# Lecture notes: an antibody Fv against the thiamine biosynthesis protein ThiS

Target, the bacterial thiamine biosynthesis protein ThiS (possibly one domain of it): MAQETSGELKLTVNGEMRRIAAGATIADLVESLGLNPQKVAVEHNAEIAPRSTLADVALADGDVLEIVHFVGGG

Starting design, an antibody Fv with each chain numbered sequentially from its first residue: VH: QVQLQQPGAELVKPGASVKLSCKASGYTFTDSNMHWVKQRPGHGLEWIGEIDPEDGETNYNEKIQKKATLTADKSSSTAFMQLSSLTSEDSAVYYCARVDLTLGTLVWGAGTTVTVSS VL: DILLTQSPAILSVSPGERVSFSCRASQSVHSFLHWYQQRTNGSPRLLIKYTTESMSGIPSRFSGSGSGTDFTLSINSVESEDIANYYCQQVYSAPHTFGSGTKLEIK

Predicted structure:
């Protein structure tokens, strides 16, 4: 487990460490936080990730994300 | 085409309360939060708060605590802001603005001018 | 609360000049900053969302840049219809504060 590089990713999300399965997308991360990918704005490694691309962008170990709700309600 | 309808003006006396309306049309009222913004003459824009019209959950700017109360009526697709204990510092234009999910940003009403005068 | 400081309060320029509007945040808002134009007697109009993304129908002379705490709105060749107040707004965390505004005047 500790030697498996494809097992888990370590991310910084809104300033806090989070873990997610290797192969996950930004949309998967947003959903894992209980959020709707159509109602958030995402900054991925200091660049805005267009909402239309969130399901297509794979996460990498050490990625830094900021996720906010301003786009939608709830 | 107007999607957020606000009354143009309200004249109120100091110490009274006023309830401002914002009638939404052209979208599903409960799909996005309604925001309220204050603009005093010669001053900038001040965010008052927001309400989720689905469940009535609110989030306020704490600096204006106890001045504004936000509500929403799903049956009439109308958001309301009640301002209480009015003073001359409450004389301002008050905008409602909703989050447009397609644009990802706010869409604004035309504003209601509140004048507090004895 | 995140304070947005806009400077200067008034910009007075001749038509065709380049202008820059400054917005400085009291703490990082990352890229979650919008720019609005408000003409006299008008509602605010969104020009630039998320620091750099121009809204549909906004003239190409408008652009945005910056990140974190320092943000700039630029007009590369000012036209007379650009007379307005310009506001920044952070949408990183509630309360979603606005800057104090910069008034653009055409000499």
């Amino acid at each position: 487990m500790a030697q498996e590089t494809s097992g888990e990713l370590k991310l910084t999300v809104n300033g806090e460490m989070r873990r997610i399965a290797a192969g996950a997308t930004i949309a998967d991360l947003v959903e894992s936080l209980g959020l709707n990918p159509q109602k958030v704005a995402v900054e991925h490694n200091a660049e805005i990730a267009p909402r239309s691309t969130l399901a297509d962008v794979a996460l990498a170990d050490g990625d830094v994300l900021e996720i906010v709700h301003f786009v939608g309600g709830g | 085409q107007v999607q957020l309808q606000q009354p143009g003006a309200e004249l109120v006396k100091p110490g009274a309360s006023v309830k401002l309306s914002c009638k939404a049309s052209g979208y599903t009222f409960t799909d996005s939060n309604m925001h309220w913004v204050k603009q005093r003459p010669g001053h900038g824009l001040e965010w008052i708060g927001e309400i989720d019209p689905e469940d009535g959950e609110t989030n306020y700017n704490e600096k204006i605590q106890k001045k504004a109360t936000l509500t929403a009526d799903k049956s009439s697709s109308t958001a309301f802001m009640q301002l209480s204990s009015l003073t001359s510092e409450d004389s301002a234009v008050y905008y409602c603005a909703r989050v447009d999910l397609t644009l990802g940003t706010l869409v604004w009403g035309a504003g209601t001018t509140v004048t507090v005068s004895s | 609360d995140i304070l947005l400081t806009q400077s200067p309060a008034i910009l007075s320029v001749s038509p065709g000049e380049r202008v820059s509007f400054s917005c400085r945040a009291s703490q990082s808002v990352h890229s979650f900053l919008h720019w609005y134009q408000q003409r006299t007697n008008g509602s605010p109009r969104l020009l630039i969302k998320y620091t750099t993304e121009s809204m549909s129908g906004i003239p190409s002379r408008f652009s945005g840049s910056g990140s974190g705490t320092d943000f700039t709105l630029s007009i590369n060749s000012v036209e007379s219809e650009d007379i307005a107040n310009y506001y920044c707004q952070q949408v990183y965390s509630a309360p979603h504060t606005f800057g104090s505004g910069t008034k653009l005047e055409i000499k």

No binding was measured here; the structures and the effects of every mutation are computed predictions.

## Heavy Asn33→Gly + light Val91→Pro

This variant changed one residue in CDR-H1 and one in CDR-L3. It came out ahead in the prediction and became the working design. Heavy Asn33 had held no steady contact with the target, while Gly33 lay lightly against target Val71 and Gly72. Light residue 91 touched target Val68 only slightly, both as valine and as proline. The whole pose also shifted, so these few contacts do not explain the gain, and the two mutations cannot be credited separately.

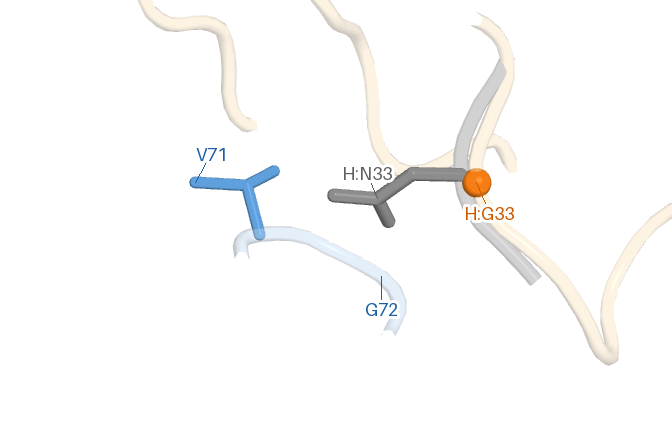
Heavy Asn33→Gly near target Val71 and Gly72, with the old side chain in gray, the new one in orange, the target's residues in blue, and the old binder laid onto the new pose. Here and below, any dashes link polar atoms that lie close in one sampled model; the text follows the consensus of the predictions, so the two can differ.

## Heavy Gly33→Val

Here the new glycine in CDR-H1 was replaced by valine. The predicted effect was strongly negative, and the working design kept Gly33. The glycine had made only light contact with target Val71 and Gly72, but valine could not be placed with confidence at all. A likely reason is size: the loop runs close to the target here, and a branched side chain may not fit.

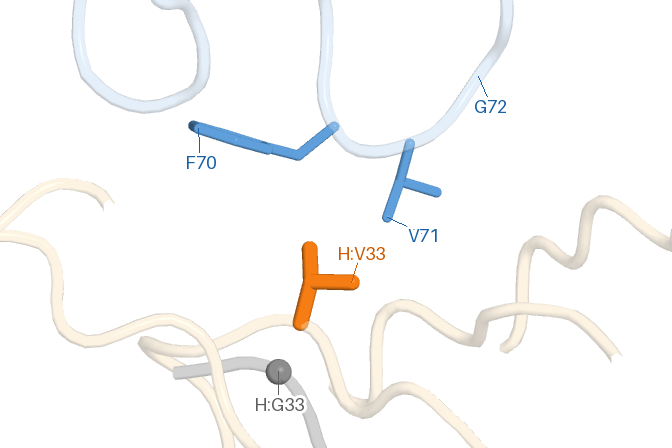
Heavy Gly33→Val, with target Phe70, Val71 and Gly72.

## Heavy Asp52→Pro

Position 52 is in CDR-H2. The proline variant came out behind in the prediction, so Asp52 stayed. The aspartate had packed against target Gly72, and the proline held no steady contact with the target. The loss of that contact probably contributed to the result, since nothing replaced it.

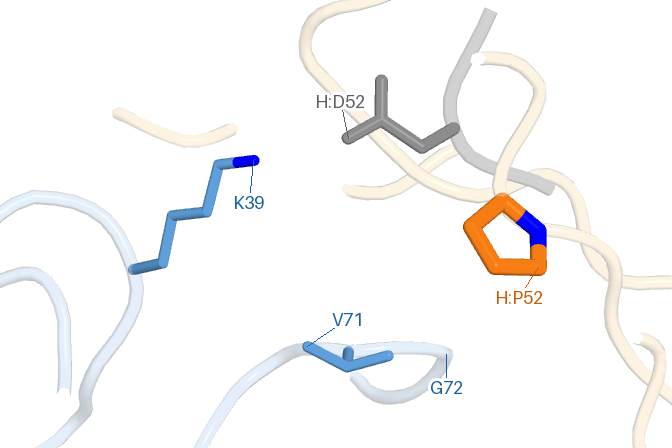
Heavy Asp52→Pro, with target Lys39, Val71 and Gly72.

## Heavy Leu101→Phe

This mutation, in CDR-H3, left the prediction about where it was, and the working design kept its leucine. The backbone of Leu101 had formed a hydrogen bond to target Arg51. That bond was gone in the variant, and the phenylalanine packed against target Phe70 instead. One reading is that the new contact between aromatic rings roughly paid for the lost hydrogen bond.

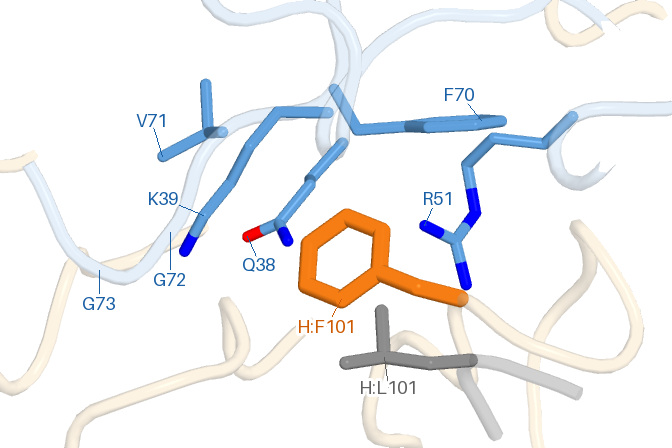
Heavy Leu101→Phe, with target Gln38, Lys39, Arg51, Phe70, Val71, Gly72 and Gly73.

## Light Pro91→Ile

The proline brought into CDR-L3 earlier was now exchanged for isoleucine. This variant was predicted to strengthen binding, and Ile91 was carried forward. Proline had touched target Val68 only slightly, whereas isoleucine packed against target Phe70, a sensible pairing of two nonpolar side chains. Contacts also appeared on the heavy chain: the side chains of His35 and Glu50 formed hydrogen bonds to the backbone of target Gly74 and Val71, respectively, and Leu101 packed on target Gly73.

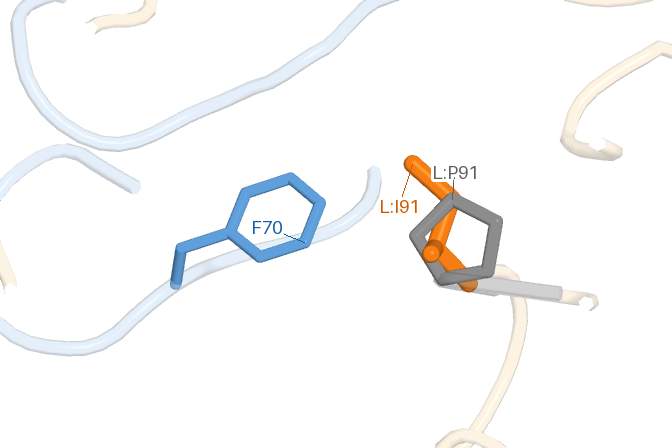
Light Pro91→Ile, with target Phe70.

## Light His30→Asn

Light His30, in CDR-L1, both packed against target Glu66 and formed a hydrogen bond with it. With asparagine in its place, the variant fell far behind in the prediction, and His30 was retained. The asparagine had no confident placement. It is polar too, but it is smaller and has no ring, so it may have been unable to do both of the histidine's jobs.

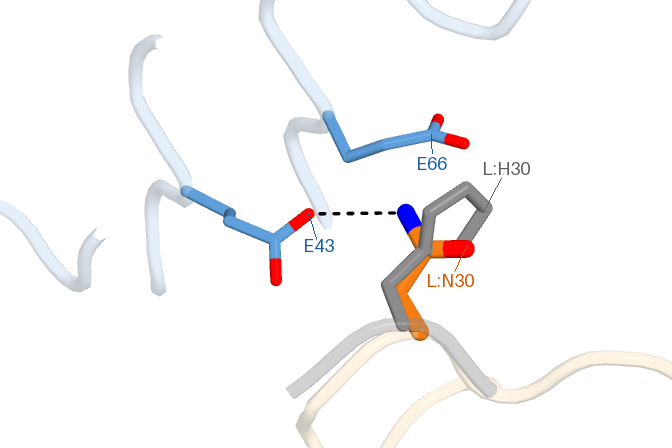
Light His30→Asn, with target Glu43 and Glu66.

## Light Phe32→Tyr

Tyrosine differs from phenylalanine by a single hydroxyl group, yet this CDR-L1 variant was predicted to weaken binding greatly. Phe32 stayed. It had packed against target Ala41, Glu43, Ile48 and Val68, a largely nonpolar surface, while the tyrosine could not be placed confidently. The added polar group was probably unwelcome in such surroundings.

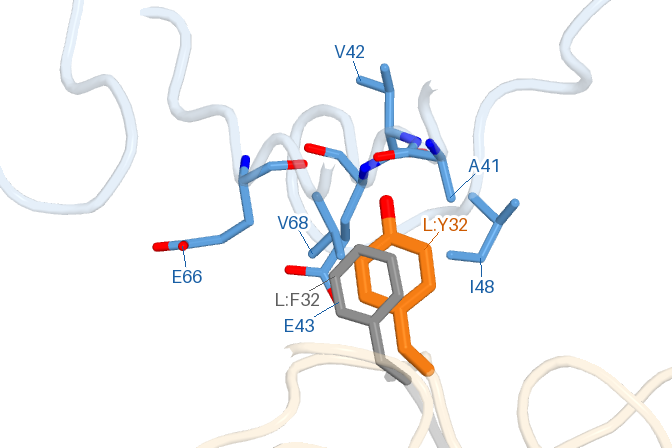
Light Phe32→Tyr, laid onto the earlier design's pose, with target Ala41, Val42, Glu43, Ile48, Glu66 and Val68.

## Heavy Asp55→Asn

This CDR-H2 variant came out ahead in the prediction, and Asn55 joined the working design. The contacts do not account for the gain. Asp55 had held no steady contact, Asn55 only brushed target Lys39, and the hydrogen bond from heavy His35 to the backbone of target Gly74 disappeared. Charge is no help either, since an aspartate near a lysine would usually be expected to be the better choice.

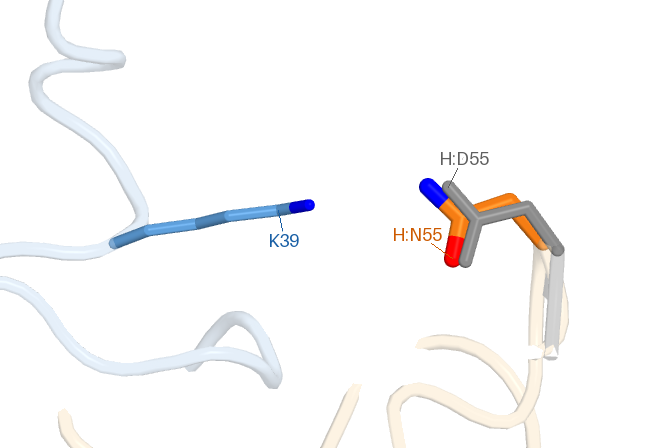
Heavy Asp55→Asn, with target Lys39.

## Light Glu53→Arg

At position 53, in CDR-L2, arginine took the place of glutamate. The predicted effect was negative, and Glu53 was kept. On contacts alone, this is a surprise. Glu53 had only grazed target Ile48, while the arginine packed on that residue and its side chain formed a hydrogen bond to its backbone. Light Phe32 also gained packing on target Glu66. The contacts leave the result unexplained, a reminder that more of them need not mean a better prediction.

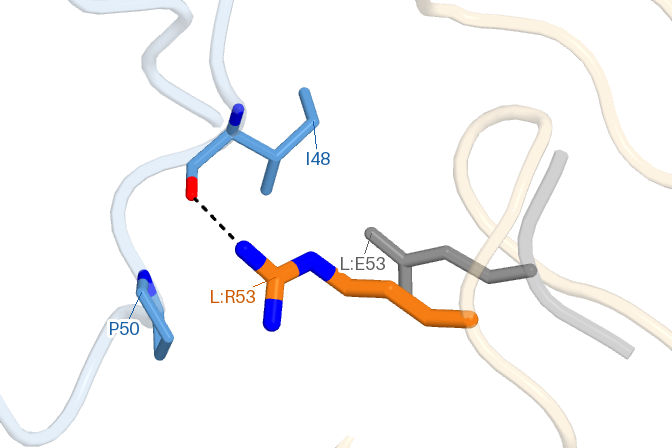
Light Glu53→Arg, with target Ile48 and Pro50.

## Heavy Glu50→Asp

This mutation in CDR-H2 kept the negative charge but shortened the side chain. It was predicted to weaken binding greatly, so Glu50 remained. The glutamate had packed against target Val71 and formed a hydrogen bond to its backbone; the aspartate made only light contact there. As the charge was unchanged, lost reach is the likeliest explanation.

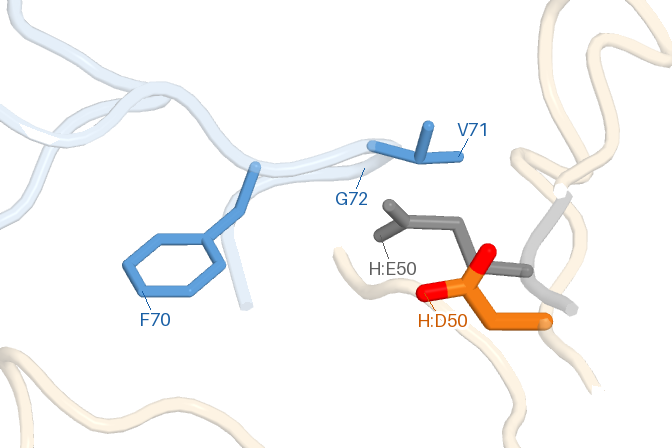
Heavy Glu50→Asp, with target Phe70, Val71 and Gly72.

## Light Tyr50→Arg

Light Tyr50, in CDR-L2, gave way to arginine. The variant came out far behind in the prediction, and the tyrosine stayed. Both side chains packed against target Ile48, but light Phe32 lost its own packing on that residue. A charged side chain is probably a poorer partner than an aromatic ring for this nonpolar spot.

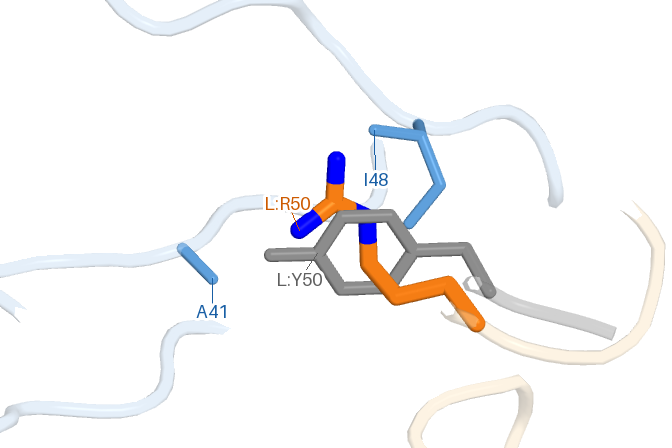
Light Tyr50→Arg, with target Ala41 and Ile48.

## Heavy Asp31→Met + light Phe32→Met

Two CDR1 residues, one on each chain, became methionine together. The predicted effect was strongly negative, and neither mutation was kept. Heavy Asp31 had lightly touched target Gly73 and Gly74. Light Phe32 had packed against target Ala41, Val42, Glu43, Ile48 and Val68. Neither methionine found a confident position. Losing the aromatic ring may have mattered more, given how much it had covered, but the pair was not separated.

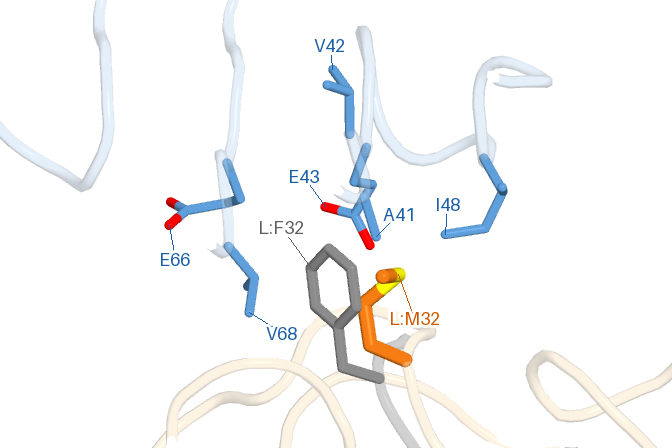
Light Phe32→Met, laid onto the earlier design's pose, with target Ala41, Val42, Glu43, Ile48, Glu66 and Val68.

## Heavy Thr102→Asp

In CDR-H3, aspartate replaced a threonine that had formed a hydrogen bond with target Arg51. The variant was predicted to strengthen binding, and Asp102 was carried forward. The new side chain formed a salt bridge with Arg51 and a hydrogen bond to its backbone, and packed on target Pro50 and Arg51. Opposite charges plausibly explain the gain. Nearby, heavy Asp100 also formed a salt bridge with Arg51, heavy Leu101 packed on target Val40, and the side chain of heavy Glu50 formed a hydrogen bond to the backbone of target Gly72.

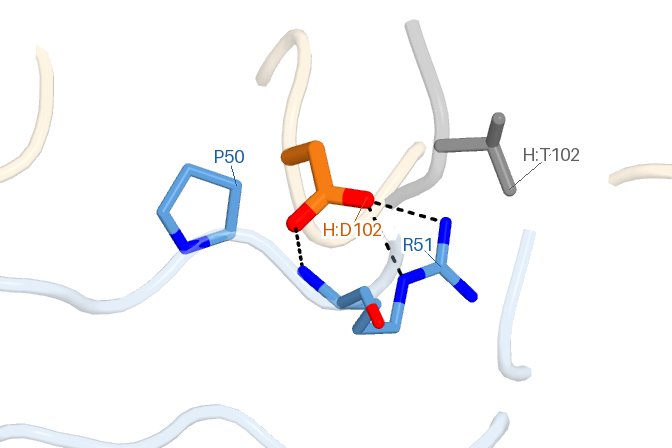
Heavy Thr102→Asp, with target Pro50 and Arg51 and the old binder laid onto the new pose.

## Heavy Gly33→Asp

Position 33 in CDR-H1 was revisited, this time with aspartate. The variant fell far behind in the prediction, and Gly33 stayed. Both residues touched target Gly72 only lightly, so the differences lay elsewhere: heavy Glu50 lost its hydrogen bond to the backbone of Gly72, heavy Glu57 its packing on target Val71, and light Tyr50 its packing on target Ala41. The bulkier side chain may have disturbed the fit around it.

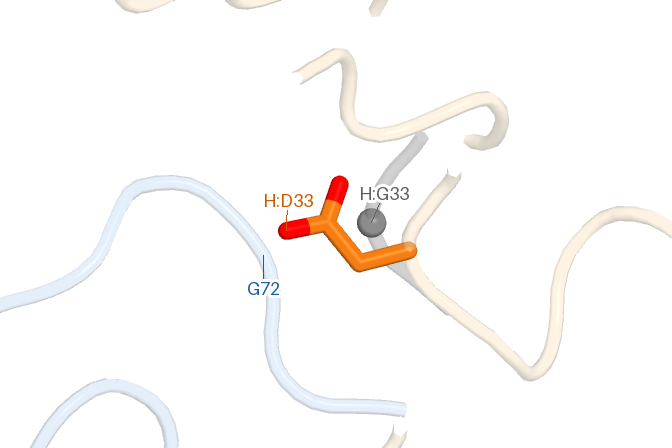
Heavy Gly33→Asp, with target Gly72.

## Heavy Asp100→Leu + light Tyr50→Arg

This variant joined a CDR-H3 mutation to a second test of arginine in CDR-L2. It was predicted to weaken binding greatly, and both original residues stayed. Heavy Asp100 had formed a salt bridge with target Arg51 and packed on target Gly74; leucine, which carries no charge, held no steady contact. Light Arg50 did form a salt bridge with target Glu43, but gave up the tyrosine's packing on target Ala41 and Ile48. The shares of the two mutations cannot be told apart.

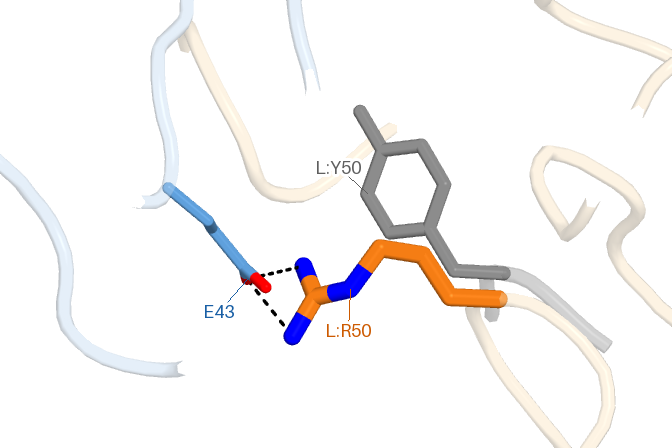
Light Tyr50→Arg, with target Glu43 and the old binder laid onto the new pose.

## Light Tyr92→Leu

Light Tyr92, in CDR-L3, had packed on target Val68 and formed a hydrogen bond with target Glu66. Its replacement by leucine had a strongly negative predicted effect, and Tyr92 was kept. Leucine's side chain cannot form hydrogen bonds, which probably explains much of the loss, and it touched Val68 only lightly. Heavy Gly33 and Val99 gained contacts with target Gly72 and Gly74, but heavy Glu50 and Leu101 lost others.

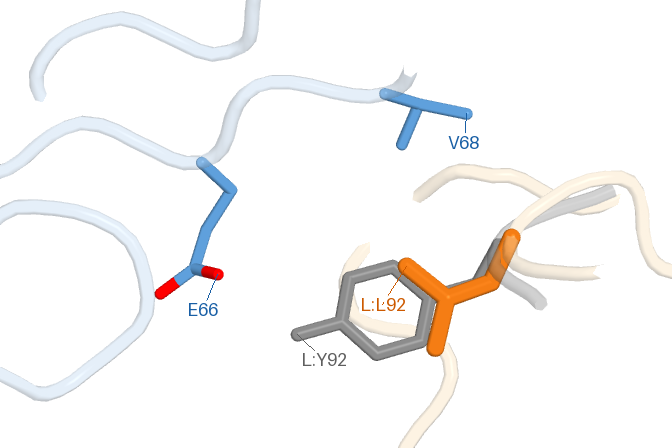
Light Tyr92→Leu, with target Glu66 and Val68.

## Heavy Asp52→Pro + heavy Asp100→Val

Two aspartates, one in CDR-H2 and one in CDR-H3, were replaced by uncharged residues. The variant came out far behind in the prediction, and the working design was unchanged. Asp52 had by now formed a salt bridge with target Lys39; proline kept the packing on target Val71 and Gly72 but not the charge pairing. Val100 likewise lost the salt bridge with target Arg51. Missing charge pairs are a reasonable explanation, though not one that can be divided between the two positions.

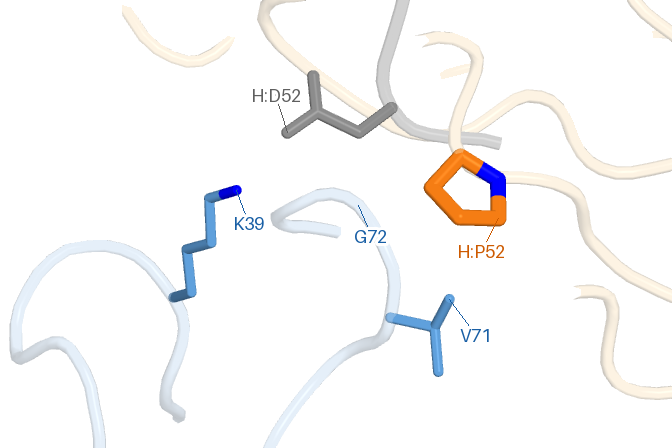
Heavy Asp52→Pro, with target Lys39, Val71 and Gly72.

## The final design

The overall best was the design reached with heavy Thr102→Asp. It differs from the start by heavy Asn33→Gly, Asp55→Asn and Thr102→Asp and light Val91→Ile, and came out far ahead of it in the prediction.

Final design: VH: QVQLQQPGAELVKPGASVKLSCKASGYTFTDSGMHWVKQRPGHGLEWIGEIDPENGETNYNEKIQKKATLTADKSSSTAFMQLSSLTSEDSAVYYCARVDLDLGTLVWGAGTTVTVSS VL: DILLTQSPAILSVSPGERVSFSCRASQSVHSFLHWYQQRTNGSPRLLIKYTTESMSGIPSRFSGSGSGTDFTLSINSVESEDIANYYCQQIYSAPHTFGSGTKLEIK

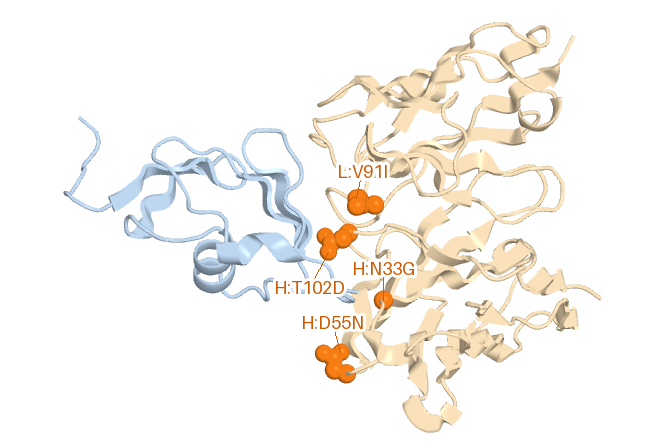
The whole final complex, with the target in pale blue, the binder in pale orange, and the side chains that differ from the start as orange spheres.

## What this target wants from a binder

On the light chain, the predictions favor aromatic side chains over the target's nonpolar patch. Phe32 should stay free of a hydroxyl group, and Tyr50 should not become arginine. His30 and Tyr92 combine a ring with a hydrogen bond to target Glu66, and neither asparagine at 30 nor leucine at 92 made up for them. At position 91, isoleucine was favored over proline, with target Phe70 as its nonpolar partner.

On the heavy chain, the predictions favor acids facing the target's basic residues. Asp102 pairs with target Arg51, and Asp100 appears to help, though it was only ever replaced alongside another residue. Asp52 was favored over proline, and in the final design it pairs with target Lys39. Glu50 needs its full length to reach the target's backbone near Val71 and Gly72. Position 33 favors glycine, with valine and aspartate both far behind.

What to avoid, then, is bulk at heavy 33, a shortened acid at heavy 50, and a positive charge at light 50 or 53. The case against arginine at 53 rests on the prediction alone, as does the preference for asparagine at heavy 55, since the contacts explain neither.